A methionine on one of the target's helices, flanked by leucine and isoleucine, gives this site a distinctly oily patch. The target is a PemK/MazF family toxin of a type II toxin-antitoxin system from Caulobacteraceae, and the binder is a 73-residue helical miniprotein. All structures and binding effects here are computed, and none has been tested experimentally.

Target sequence: MHYKPPLLLKSVPRFGQVYWCDFSISNVLPEFDDVHPAVVIRSGQKLDRPHLVVPMTTVDHTGDVYAHALTRNPNPKKPNLPSWVVCHHIYTVASERLRPMTDIYGHPRFPVLGDGDMHEIGKRVRRALHRIMEASLTLPPDLPREEP

Starting binder: SKELRKFLKKLAKDPDYAEVAQKAVDEVLKMSDADKQRVKQELFELIDDPDPDISNEALILLVQILNEMIKNQ

At the start, the binder's third helix lays Phe44 against target Leu129, His130 and Met133. Its fourth helix covers target Leu52 with Leu59, Ile60 and Val63. This design is the first running best.

Carrying Val63→Met, Met69→Ser and Lys71→Thr, the binder forms a weaker predicted interaction than the running best. Val63 normally rests on target Leu52 and Ile90, while the other two positions make little contact. The longer methionine may crowd that spot, but the mutant has no reliable docked structure to confirm it.

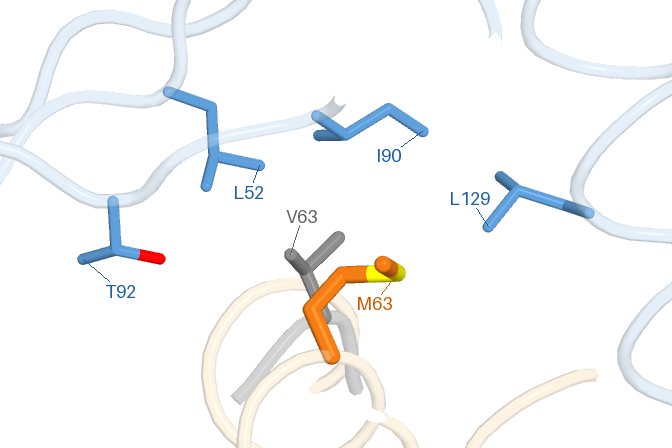
Val63→Met, with the old side chain gray, the new one orange, and target Leu52, Ile90, Thr92 and Leu129 blue. In every panel, a dashed line is a polar contact in that particular model; the text goes by what most predictions agree on, which may be fewer bonds.

If the binder takes Asp14→Asn, Phe44→Val and Leu62→Tyr, it is expected to bind less strongly. Its placement becomes uncertain. Valine probably cannot span the target surface from Leu129 to Met133 as Phe44 does, and tyrosine adds bulk where Leu62 only grazes that methionine.

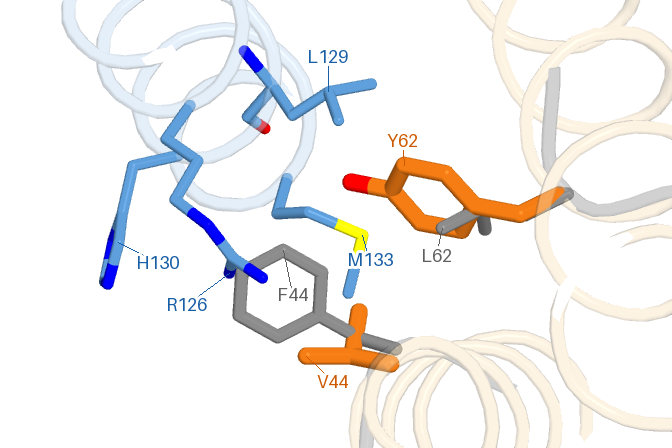
Phe44→Val and Leu62→Tyr, laid onto the earlier pose beside target Leu129, His130 and Met133.

Per the model, binding after Lys13→Glu, Phe44→Gln and Leu66→Tyr moves downward. Phe44 and Leu66 both originally touch target Met133, and both replacements bring polar groups to this nonpolar patch. Burying those groups could be costly, though no dependable complex emerges.

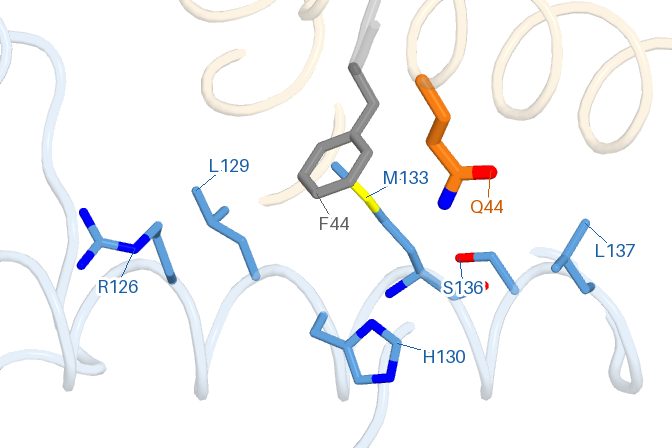
Phe44→Gln beside target Arg126, Leu129, His130 and Met133.

The mutant carrying Lys13→Met, Tyr17→Thr and Lys40→Thr roughly matches the running best in predicted binding. The short threonines give up Tyr17's packing on target Arg49 and Pro50 and Lys40's hydrogen bond to target Ser136. The binder shifts, and new contacts, including Phe44 with target Arg126 and Met69 with target Leu137, may compensate. The substitutions are not kept.

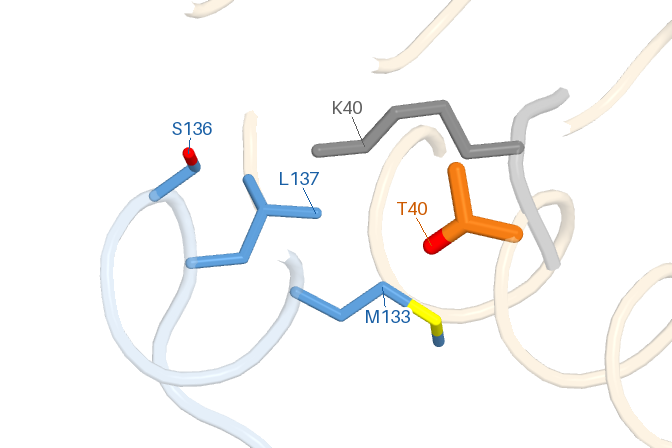
Lys40→Thr beside target Met133, Ser136 and Leu137.

Computed against the running best, Lys13→Arg, Asp53→Ala and Leu66→Val come out about flat for binding. The smaller Val66 keeps target Ile132 but loses Met133, while Leu59 and Ile70 pick up target Leu129 and Leu139, respectively. A smaller aliphatic residue thus seems tolerable at 66, but the running best stands.

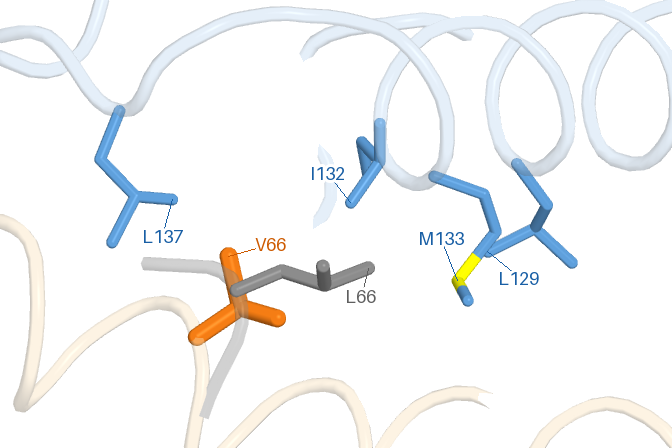
Leu66→Val beside target Leu129, Ile132 and Met133.

For Tyr17→His, Gln41→Glu and Phe44→Arg, the predicted verdict is an impaired binder. It cannot be placed with confidence. Charges replace both the phenyl ring and a neutral glutamine near target Met133, which plausibly suits that surface poorly.

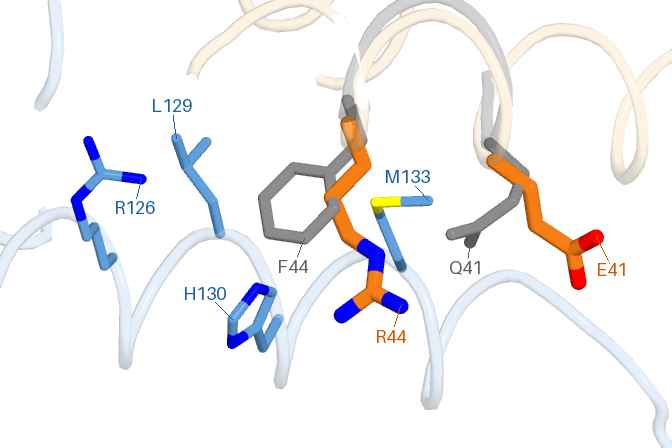
Phe44→Arg and Gln41→Glu beside target Arg126, Leu129 and Met133.

Carrying Lys40→Ala, Asn56→Tyr and Ile60→Val, the binder forms a far stronger predicted interaction. Asn56, on the fourth helix, hydrogen-bonds to target Arg42; Tyr56 instead lies across target Ser43 and Gly44 and bonds to the backbone of Pro50. Glycine leaves room for a ring to approach closely, so tyrosine is a likely contributor, though it is never tested alone. Val60 retains target Leu52, Ala40 gives up the bond to target Ser136, and the backbone of Ile47 now bonds to target Arg42. This mutant becomes the running best.

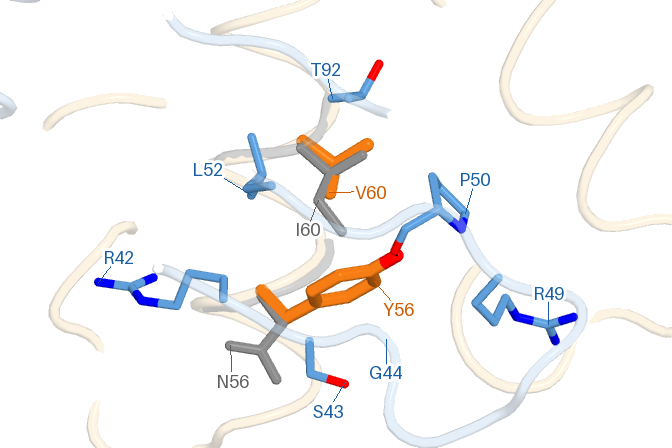
Asn56→Tyr and Ile60→Val beside target Arg42, Ser43, Gly44, Pro50 and Leu52.

With Tyr17→Trp, Gln41→Leu and Leu59→Lys, this binder is expected to bind far less strongly. No trustworthy arrangement is found. Leu59 normally lies against target Arg42 and Leu52, so lysine would put a positive charge between an arginine and a hydrocarbon side chain, a plausible source of trouble.

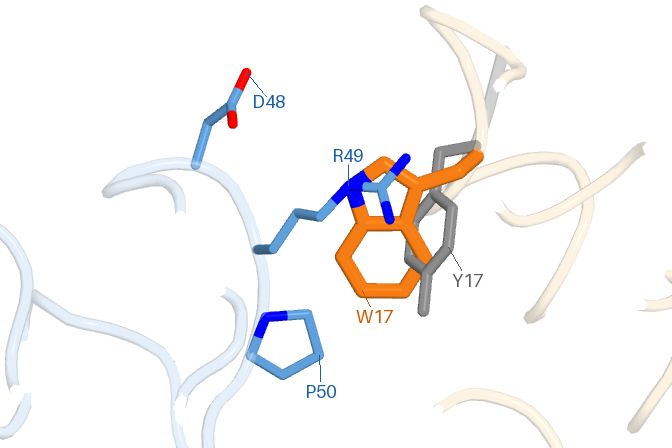
Tyr17→Trp beside target Asp48, Arg49 and Pro50.

Modelled binding after Gln37→Leu, Asn67→His and Met69→His moves upward. Leu37 keeps target Leu137 and adds Thr138. His67 preserves the hydrogen bond to target Ile90's backbone and adds packing on Tyr91. His69 touches target Ser136 and Leu137 as methionine does, but also bonds to the serine's backbone. Histidine's ability to both pack and hydrogen-bond may suit these positions, and all three substitutions carry forward.

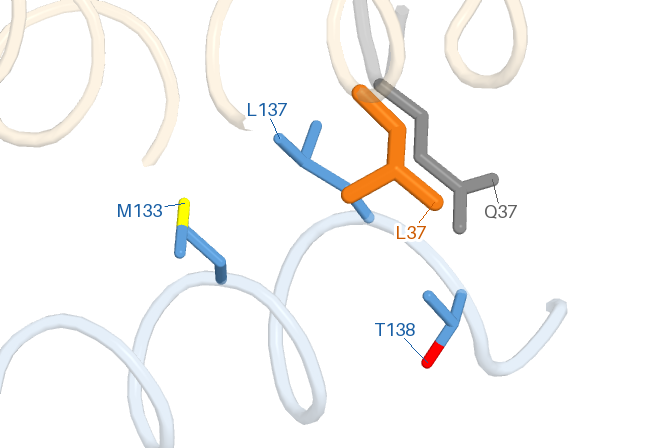
Gln37→Leu beside target Met133, Leu137 and Thr138.

The mutant carrying Phe44→Trp, Asp48→Glu and Tyr56→Asp falls far short of the running best in predicted binding. Its docking is unresolved. Aspartate removes the ring over target Ser43 and Gly44, tryptophan may be too large beside target Leu129, and glutamate could misplace Asp48's salt bridges to target Arg42 and Arg126.

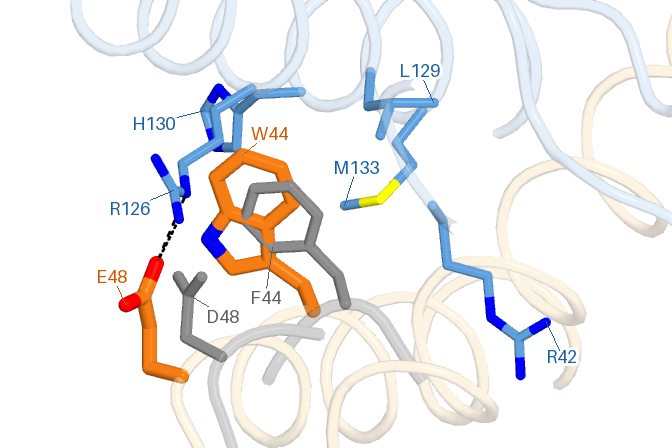
Phe44→Trp and Asp48→Glu beside target Arg42, Arg126, Leu129 and Met133.

The computed outcome of Phe44→Gln, Tyr56→Ile and Val60→Leu is strongly negative for binding. The new contacts cannot be read reliably. Losing both rings is the likeliest cause: glutamine offers target Met133 less nonpolar surface, and isoleucine has no hydroxyl for target Pro50's backbone.

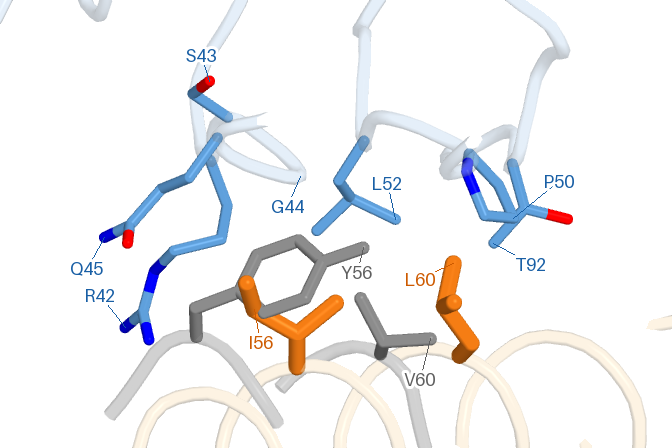
Tyr56→Ile and Val60→Leu beside target Ser43, Gly44, Pro50 and Leu52.

For Glu45→Asp, Pro52→Asp and Ser55→Gly, the predicted verdict is an improved binder. The binder's Pro52, early in the fourth helix, makes no lasting contact, whereas Asp52 forms a salt bridge with target Arg42. That arginine loses its bridge to Asp48 and its backbone bond at binder position 55, but gains packing from Tyr56. Position 45 stays out of contact. The gain may come from a better arrangement around the arginine, and all three substitutions are kept.

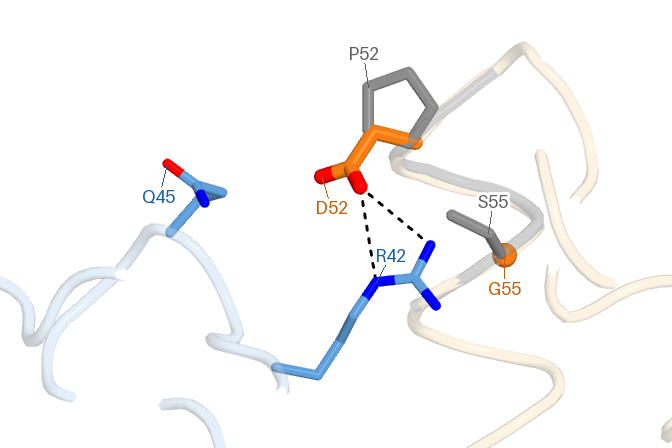
Pro52→Asp and Ser55→Gly beside target Arg42 and Gln45.

Carrying Tyr56→His, Leu59→Val and Leu66→Phe, the binder forms a far weaker modelled interaction. His56 keeps the bond to target Pro50 but loses Ser43, Val59 no longer reaches target Arg42, and Val60 moves from target Leu52 to Thr92. Phe66 adds target Leu129, which apparently does not make up for thinner packing along the strands.

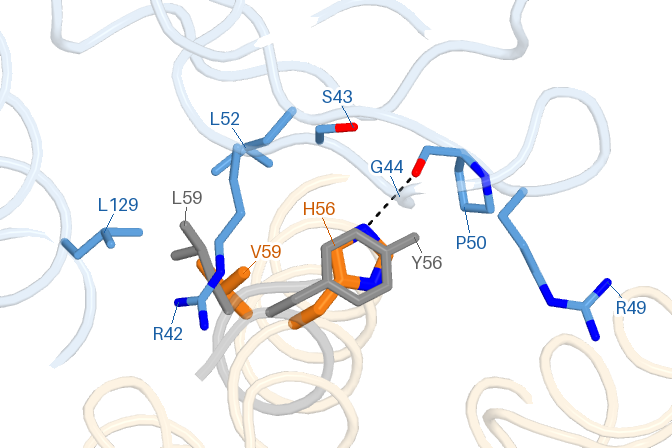
Tyr56→His and Leu59→Val beside target Arg42, Ser43, Pro50 and Leu52.

If the binder takes Ala12→Ser, Ile47→Lys and Val63→Arg, it is expected to bind far less strongly. It finds no convincing position on the target. Val63 nestles among target Leu52, Ile90 and Thr92, where a long, charged arginine probably cannot fit. Lys47 may also repel target Arg42, which bonds to Ile47's backbone in the running best.

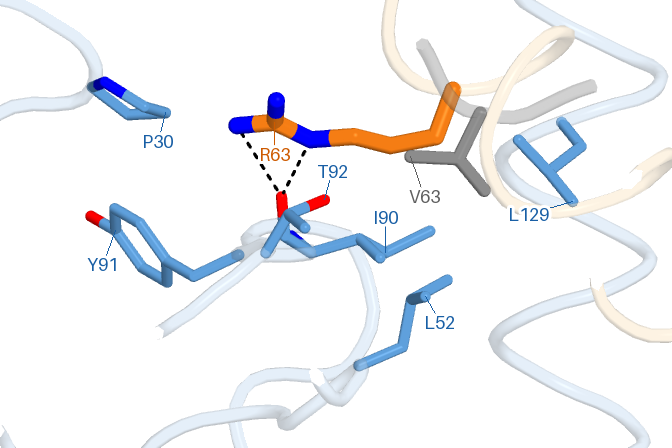
Val63→Arg beside target Leu52, Ile90 and Thr92.

Per the model, binding after Tyr17→Trp, Asp33→Tyr and Ala40→Ile moves sharply downward. Trp17 keeps target Arg49 and Pro50, Ile40 keeps target Met133, and Tyr33 gains a bond to target Thr138's backbone. Meanwhile Lys36, Leu37 and Phe44 lose target Leu137, Met133 and Arg126, respectively. Added bulk may unsettle the third helix, but the contacts do not explain so large a drop.

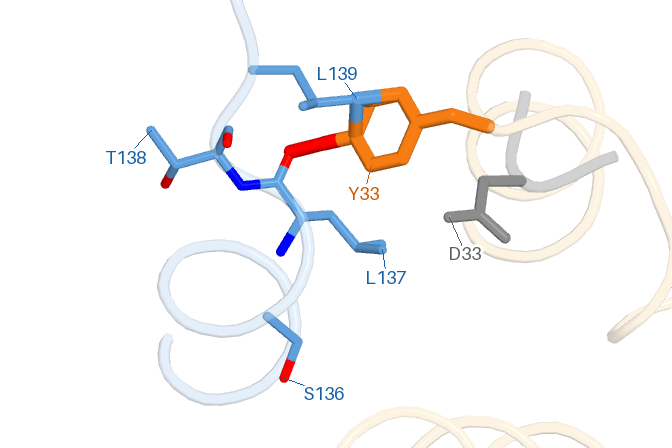
Asp33→Tyr beside target Ser136, Leu137 and Thr138.

The mutant carrying Ala12→Gly, Ile65→Thr and His69→Gln greatly underperforms the running best in predicted binding. Gln69 loses histidine's contacts with target Ser136 and Leu137, the binder shifts, and Leu37 leaves target Met133. Positions 12 and 65 have little or no contact either way, but glycine and threonine could destabilize their helices, so position 69 may not be the only cause.

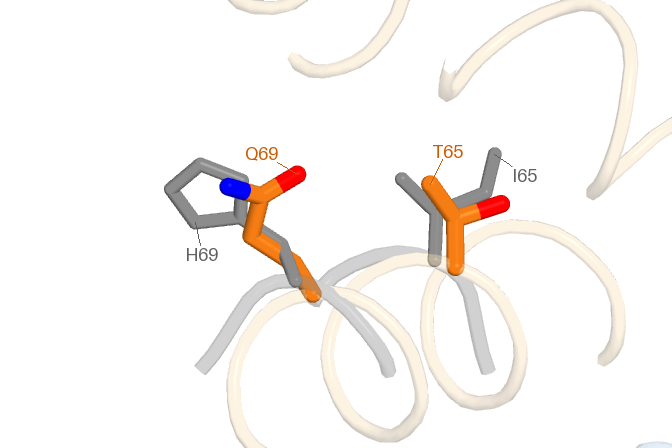
His69→Gln and Ile65→Thr, with the old binder laid onto the new pose.

The overall best design combines Gln37→Leu, Lys40→Ala, Glu45→Asp, Pro52→Asp, Ser55→Gly, Asn56→Tyr, Ile60→Val, Asn67→His and Met69→His. It is predicted to bind far better than the start, with a confidently modelled interface.

Final binder: SKELRKFLKKLAKDPDYAEVAQKAVDEVLKMSDADKLRVAQELFDLIDDPDDDIGYEALVLLVQILHEHIKNQ

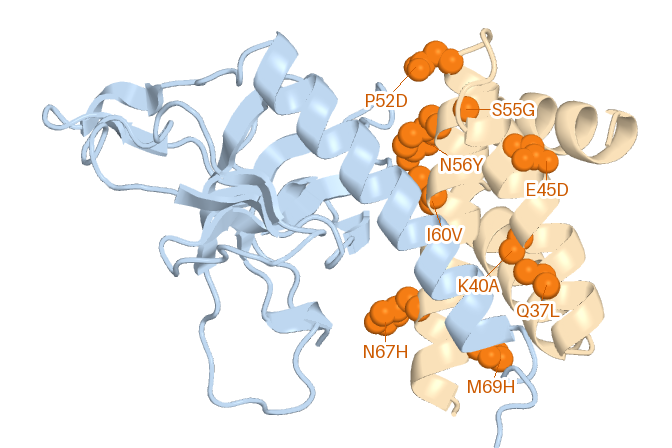
The final complex, with the target pale blue, the binder pale orange and the changed side chains as orange spheres.

The predictions favor a nonpolar core: Phe44 against target Leu129, His130 and Met133, leucine or valine at 66 against target Ile132, and Leu59, Val60 and Val63 over target Leu52. Around it they favor Tyr56 across target Ser43 and Gly44, Asp48 and Asp52 paired with target Arg126 and Arg42, and Leu37 and His69 against target Leu137, with the histidine also bonding to target Ser136. The case is less clear for Tyr17, which is replaced in one neutral mutant, and for His67, whose contacts do not persist in the final interface.

The predictions disfavor charged or longer side chains at binder positions 59 and 63, and possibly extra bulk at 33 and 40. Every mutant that replaces Phe44, Val63 or an established Tyr56 is computed to bind worse. Because substitutions always come in groups, these repeated patterns are firmer guides than the explanation for any one mutant.